# Side-chain swaps in a minibinder for SecB

The starting design was a 93-residue minibinder that sat with its second, third and fourth helices against a mostly helical surface of the protein-export protein SecB from Rhodospirillales.

Target sequence: MSDTPGNGADHTPSSAGAPQGTQQAALAIHGQYVKDLSFESPNAPGILADLQNQQPDINVNVDVQAAKLEGPQAANYYEVILDMRAELKLGEKVGFIVELKYAGVFAINVPEEHLGGMLLVECPRILFPFARNILADATRDGGFVPLMLQPIDFAAMYQANMAQQVKNLDQDVAAMVDAENNKKA

Starting binder: SRRLTLYVYSDDDYLDVYVEDENGRRYYVYGDITELWRQLSRRKKRRARRLFRRLARLVRRESESPEFRTIFFNPEIMLRIVRALLRGVLARN

A model of the two together, with the target as the first chain:
């Protein structure tokens, strides 16, 4: 990044991440929606009283799924799904289970090598505040203190998932090698 | 379609590996793979070629996965995979 000395007249900010030659945004949102929402509280009302003086265990699982949409009007369109499950327990006793698949349709115009980061980091970042609110509302309506998720580091999740996929690929290759080395008729 | 193809060219002394995307763009595996290739006997080179064909089928099968596409376009990851294949064949007596 160079500073242009003594010249403010030609300063034009450029959009970070936008393709320069197309003037298109790298990412555009074309819809958001709940694909699935379920809430279970099998031990209400008793569990609600128990929670007044006991600390529950809360387990949250988050996954991100992406798929390219098909059709003549869907070029470079993707559905991204933020898949969330939260379970609150006292010992072995279930307080609630809530599951949410919250989705968006995104048009993505970036080089292929950047597509994974757009789909699995940037798109979930956009969806998360809405999904967080839906989970908070569902648990509040269930009679619980609303579940208020902390921010999620989707970049760290993406890197961890990539590292795991590379490890799985390493194992597959090792298995291929072992099978080939032991293949003698 | 979003097909990825792993190409492998080899003779007795040289090995060249790249992934080609549906637009014809090539992502070459750079590194010491030719040096490892030269250490393989003729028999071990035949085994390695069969393994590369299996890897090519995996690359093609996973062509639609955004995660796998990112992996297959990363030359450092692919170098590690190709090295593991060659070293695995080399280590077997």
């Amino acid at each position: 990044m160079s500073d242009t000395p003594g010249n403010g007249a030609d300063h034009t900010p450029s959009s970070a991440g936008a393709p320069q030659g197309t003037q298109q945004a790298a990412l555009a949102i074309h819809g958001q929606y709940v694909k699935d929402l379920s809430f279970e509280s099998p031990n209400a009302p008793g569990i609600l009283a128990d929670l007044q003086n006991q600390q529950p265990d809360i387990n949250v699982n988050v996954d991100v799924q992406a798929a390219k949409l098909e059709g003549p009007q869907a070029a470079n369109y993707y559905e991204v799904i933020l898949d969330m499950r939260a379970e609150l327990k006292l010992g072995e006793k279930v307080g609630f289970i809530v599951e949410l698949k919250y989705a968006g349709v995104f048009a993505i115009n970036v080089p292929e090598e950047h597509l994974g980061g757009m789909l699995l980091v940037e798109c979930p970042r956009i969806l998360f505040p809405f999904a967080r609110n839906i989970l908070a509302d569902a648990t509040r309506d269930g009679g619980f203190v609303p579940l208020m998720l902390q921010p999620i580091d989707f970049a760290a999740m993406y890197q961890a998932n990539m590292a795991q996929q590379v490890k799985n690929l390493d194992q597959d290759v090792a298995a291929m090698v072992d099978a080939e080395n032991n293949k003698k008729a | 379609s979003r097909r990825l193809t792993l190409y492998v060219y080899s003779d007795d002394d040289y090995l060249d590996v790249y992934v080609e995307d549906e637009n014809g763009r090539r992502y070459y595996v750079y590194g010491d793979i030719t040096e490892l290739w030269r250490q393989l006997s003729r028999r071990k080179k035949r085994r390695a070629r069969r393994l590369f064909r299996r890897l090519a089928r995996l690359v093609r099968r996973e062509s639609e996965s955004p995660e796998f596409r990112t992996i297959f376009f990363n030359p450092e990851i692919m170098l590690r995979i190709v090295r593991a294949l060659l070293r695995g064949v080399l280590a077997r007596n």

Binder helix 3 rested on target L119, L120, M162, Q165 and V166, while helices 2 and 4 followed the target's helical stretch from L169 to N181. Around this largely nonpolar center, binder arginines formed salt bridges with target E112, E113, D170 and E180.

All structures and binding effects described here were computed, and none was measured. Each round made one or more swaps in the parent, meaning the best design up to that point, and was judged against it.

Round 1. L85W, in binder helix 4, was computed to be unfavorable. The leucine had only grazed target V173 and V177, and with tryptophan in its place the binder could not be positioned reliably, so there were no new contacts to interpret. The large indole ring may have been too much for the space between the helices. The starting design remained the parent.

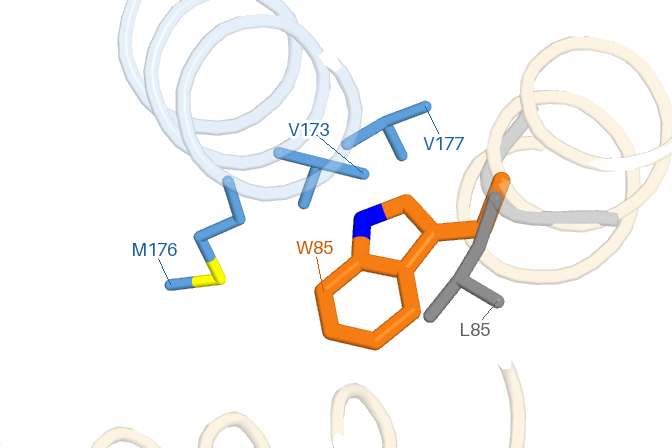
L85W, with the variant laid onto the parent's pose, showing the old side chain in gray, the new one in orange, and target V173, M176 and V177 in blue. Each close-up shows one of several predicted models, with close polar atoms joined by dashes; the text follows the consensus of the predictions, so the two can differ.

Round 2. E67I, in helix 3, was computed to be favorable. Glutamate had packed only against target L120, whereas isoleucine kept that contact and also reached Y158, M162 and Q165. This patch is uncharged and largely hydrophobic, so it probably suited a branched hydrocarbon better than a carboxylate, which is costly to remove from water. Elsewhere, binder R92 gained a hydrogen bond to the backbone of target N181, and binder R25 lost its salt bridge to target E113. E67I was carried forward.

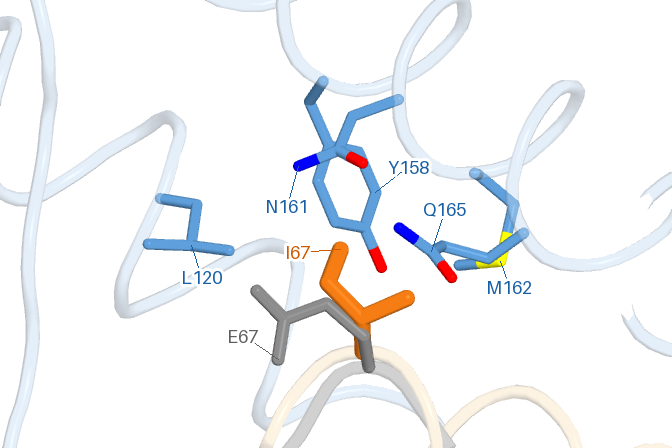
E67I with target L120, Y158, N161, M162 and Q165.

Round 3. For R43D, in helix 2, the computed effect was neutral. Neither arginine nor aspartate made a lasting contact with the target, which may be why even a charge reversal mattered so little. The binder's R25 salt bridge returned, its R92 hydrogen bond to the target backbone disappeared, and the parent was kept.

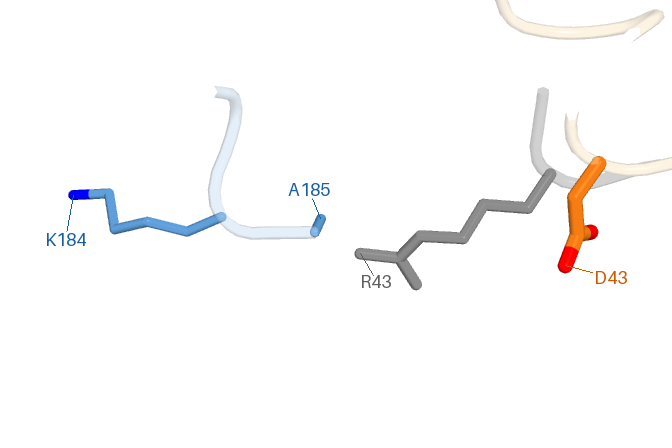
R43D with target K184 and A185.

Round 4. L85Y was computed to be unfavorable. Tyrosine packed against target V173 and V177, which leucine had only brushed, and binder T70 gained a hydrogen bond to target Y158. However, binder I81 lost contact with target D170, and binder R92 lost its hydrogen bond to the backbone of target N181. Taken with the tryptophan result, this suggested that a bulky ring here disturbed the seating of helix 4. The swap was dropped.

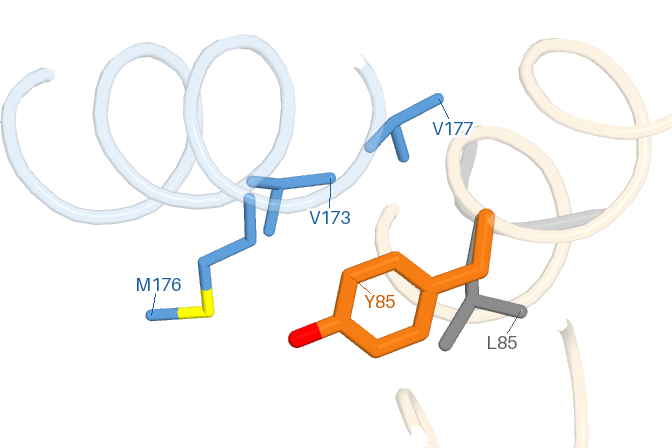
L85Y with target V173, M176 and V177.

Round 5. The loop swap E22Y made no appreciable computed difference. Binder E22 had lain near the like charge of target E112, and tyrosine removed that pairing while scarcely reaching E112 itself. Any repulsion may already have been softened by water and nearby arginines, leaving little to gain. The parent stayed as it was.

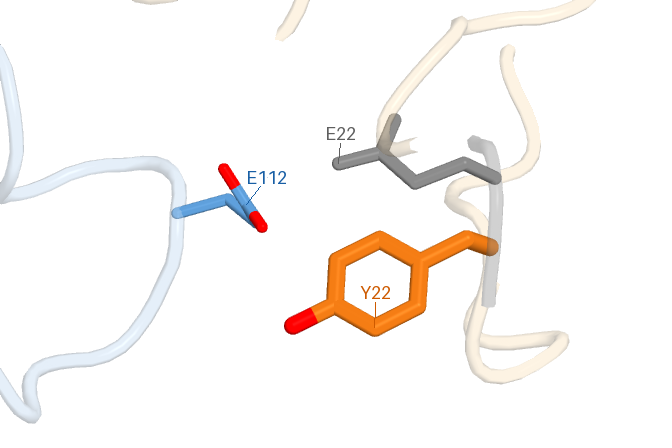
E22Y with target E112.

Round 6. Together, T70Q/G88A were computed to be unfavorable. In helix 3, glutamine retained threonine's contact with target M162, and added packing against G116 and a hydrogen bond to the backbone of E112. In helix 4, alanine touched target V177, but the backbone hydrogen bond that glycine had made to target N181 was gone. Losing that bond or burying a larger polar group could have been costly, although neither swap was tested alone. Both were set aside.

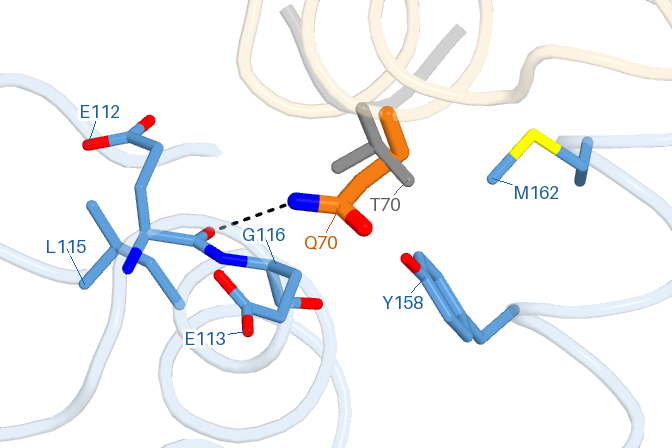
T70Q with target E112, E113, L115, G116, Y158 and M162.

Round 7. R50N, in helix 2, was computed to be neutral. Arginine had packed against target E180 and formed a salt bridge with it, but also lay near the positive charge of target K183. Asparagine kept the packing and offered a hydrogen bond instead. Giving up an attraction and a repulsion together may have roughly balanced out, and R50 was retained.

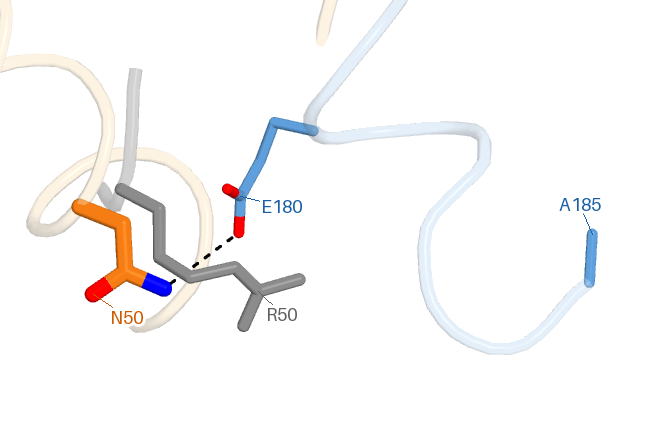
R50N with target E180 and A185.

Round 8. The computed effect of L51V/L85I was favorable. Valine in helix 2 preserved leucine's contacts with target M176, V177 and E180, while isoleucine in helix 4 turned a glancing contact with target V173 and V177 into real packing. Binder R47 also reached target N181, and binder R54 gained packing and a salt bridge with target E180, though binder I77 left target V166. The compact, beta-branched side chains may have let both helices settle better, but the credit belonged to the pair. Both entered the parent.

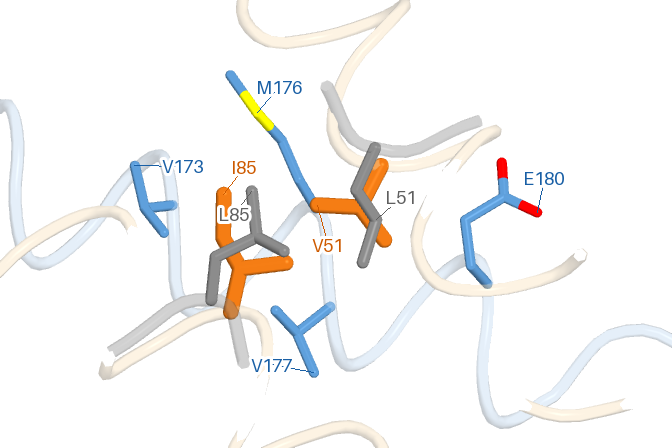
L51V/L85I with target V173, M176, V177 and E180.

Round 9. L55F/R92G was computed to leave binding about the same. Leucine in helix 2 had lightly touched target L169, V173 and M176, and phenylalanine packed more fully against V173. Glycine gave up arginine's hydrogen bond to target N182 and most of its contact with N181. Binder I81 and I85 also lost their packing against target D170 and V177, respectively. Gains and losses may have offset each other, and neither swap was kept.

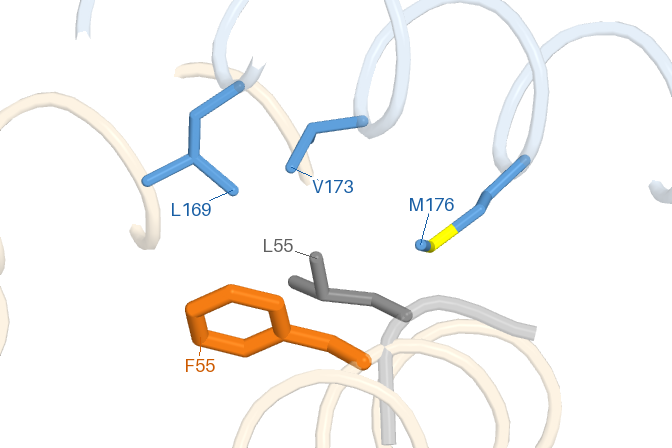
L55F with target L169, V173 and M176.

Round 10. In helix 3, F73I was computed to be favorable. Phenylalanine had rested against target E112, and isoleucine contacted both E112 and E113, presumably along the nonpolar parts of these acidic residues. Meanwhile, binder F72 took over from binder L58 in packing against target L169. The smaller side chain may have allowed helix 3 to fit more closely. This variant became the parent.

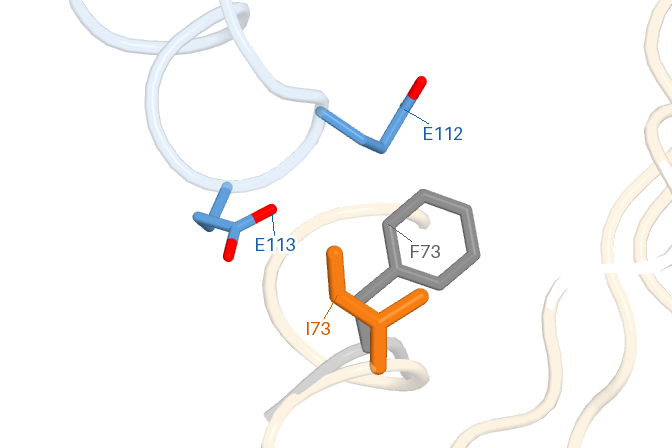
F73I with target E112 and E113.

Round 11. R92G on its own was computed to be neutral. In the model of this parent, the loop arginine formed a salt bridge with target D178 and packed against N181, whereas glycine only skimmed N181. The arginine's polar partners had shifted from model to model, hinting at a mobile residue that contributed little. The parent was unchanged.

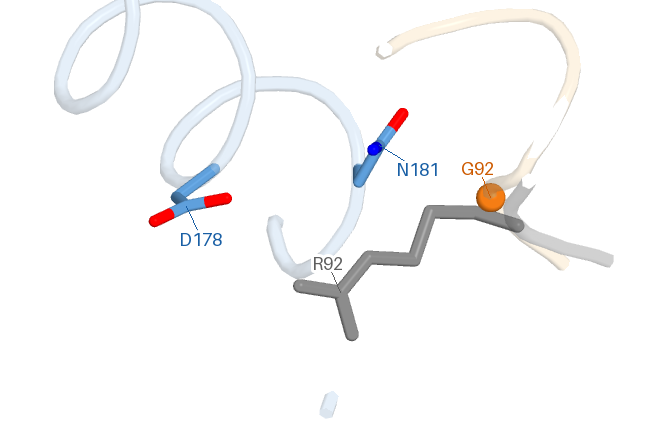
R92G with target D178 and N181.

Round 12. Computation placed R54V/V89L about level with the parent. Valine in helix 2 kept arginine's contact with target M176, lost the packing and salt bridge with E180, and removed a like charge near K183. Leucine in helix 4 packed against target V177, which the shorter valine had hardly reached. Binder R47 lost its packing against target E180 and N181, as did binder L58 against target M176. The changes may have compensated for one another, and the pair was not adopted.

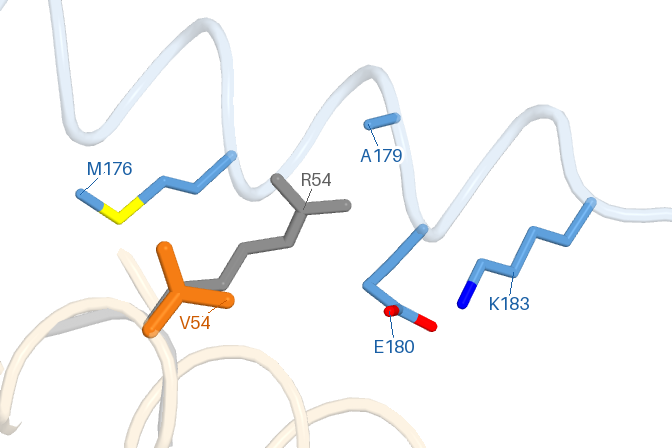
R54V with target M176, A179, E180 and K183.

Round 13. F68M, in helix 3, was computed to be favorable. Both phenylalanine and methionine packed against target Q165, and nothing changed elsewhere, so the contacts did not explain the result. A flexible chain might fit beside glutamine more easily than a rigid ring, but that remained conjecture. F68M was carried forward.

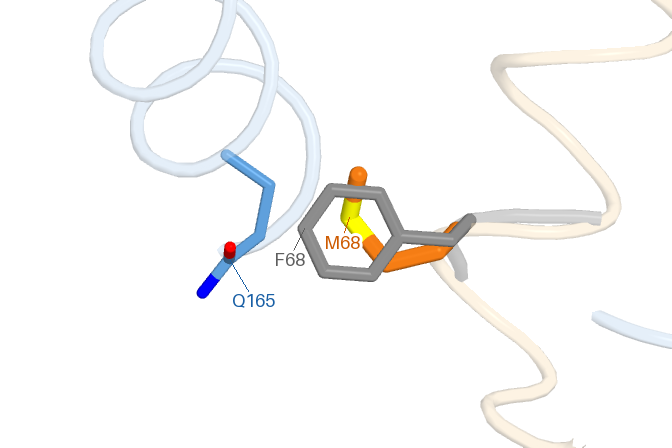
F68M with target Q165.

Round 14. R25I, in binder strand 3, had a neutral computed effect. The salt bridge to target E113 was lost, and isoleucine found no consistent partner. Exposed salt bridges often add little because water competes for both charges, and this one had already come and gone in earlier rounds. The parent kept R25.

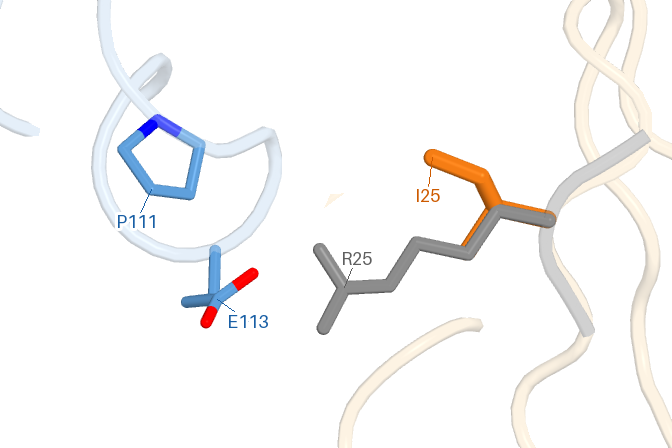
R25I with target P111 and E113.

Round 15. R47K/R92A was computed to be neither favorable nor unfavorable. Lysine in helix 2 still packed against target E180, but lacked arginine's packing and hydrogen bond with N181. Alanine in the loop stayed against target N181 without the hydrogen bond to N182. These polar links at the edge of the site appeared dispensable, and the parent stood.

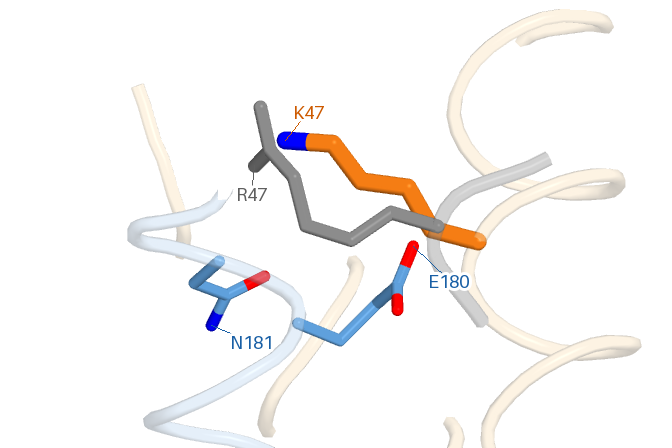
R47K with target E180 and N181.

Round 16. I73K was computed to be unfavorable. Lysine packed against target E112 and formed a salt bridge with it, but lost isoleucine's contact with E113. Since isoleucine had also outranked phenylalanine, a compact nonpolar shape seemed to matter more here than complementary charge. The salt bridge may not have repaid the cost of restraining and partly dehydrating a lysine. I73 was retained.

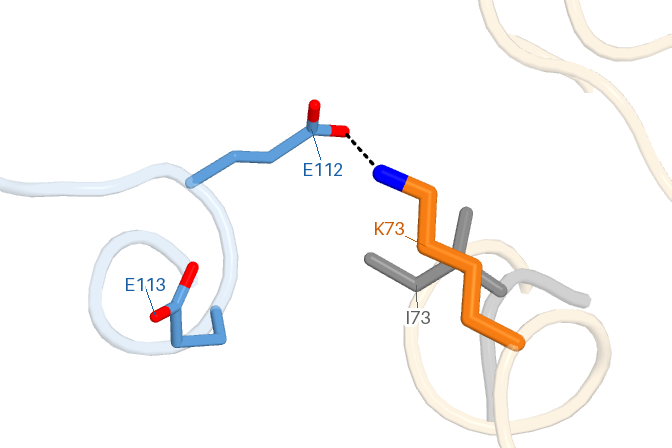
I73K with target E112 and E113.

The best design overall was the parent established in round 13, carrying L51V/E67I/F68M/F73I/L85I. Its predicted binding was far better than that of the starting design, and its interface was modelled with confidence.

Final binder: SRRLTLYVYSDDDYLDVYVEDENGRRYYVYGDITELWRQLSRRKKRRARRVFRRLARLVRRESESPIMRTIFINPEIMLRIVRAILRGVLARN

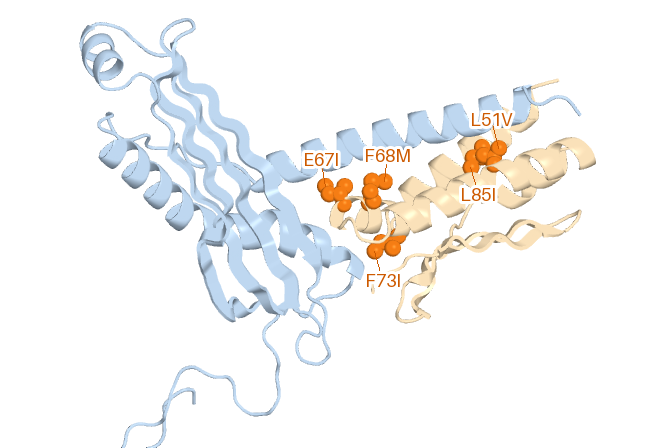
The whole final complex, with the target in pale blue, the binder in pale orange, and the side chains that differ from the start as orange spheres.

For this target, the predictions favored aliphatic side chains of moderate size on the interface helices. On binder helix 3, that meant isoleucine at 67 against the target patch around L120, Y158 and M162, methionine at 68 beside target Q165, and isoleucine at 73 against target E112 and E113. On helices 2 and 4, valine at 51 and isoleucine at 85 were favored as a pair, covering target V173, M176 and V177. Binder I71, F72 and I81 filled out the modelled core, though they were never varied.

At the rim, binder arginines complemented the target's acidic residues, but those at 25, 50 and 92 could each be replaced with little predicted effect. The predictions argued against large aromatic rings at binder position 85, glutamate at 67, lysine at 73, and the combination T70Q/G88A. They favored a close nonpolar fit across the helices over an extra hydrogen bond or salt bridge gained at the expense of existing contacts.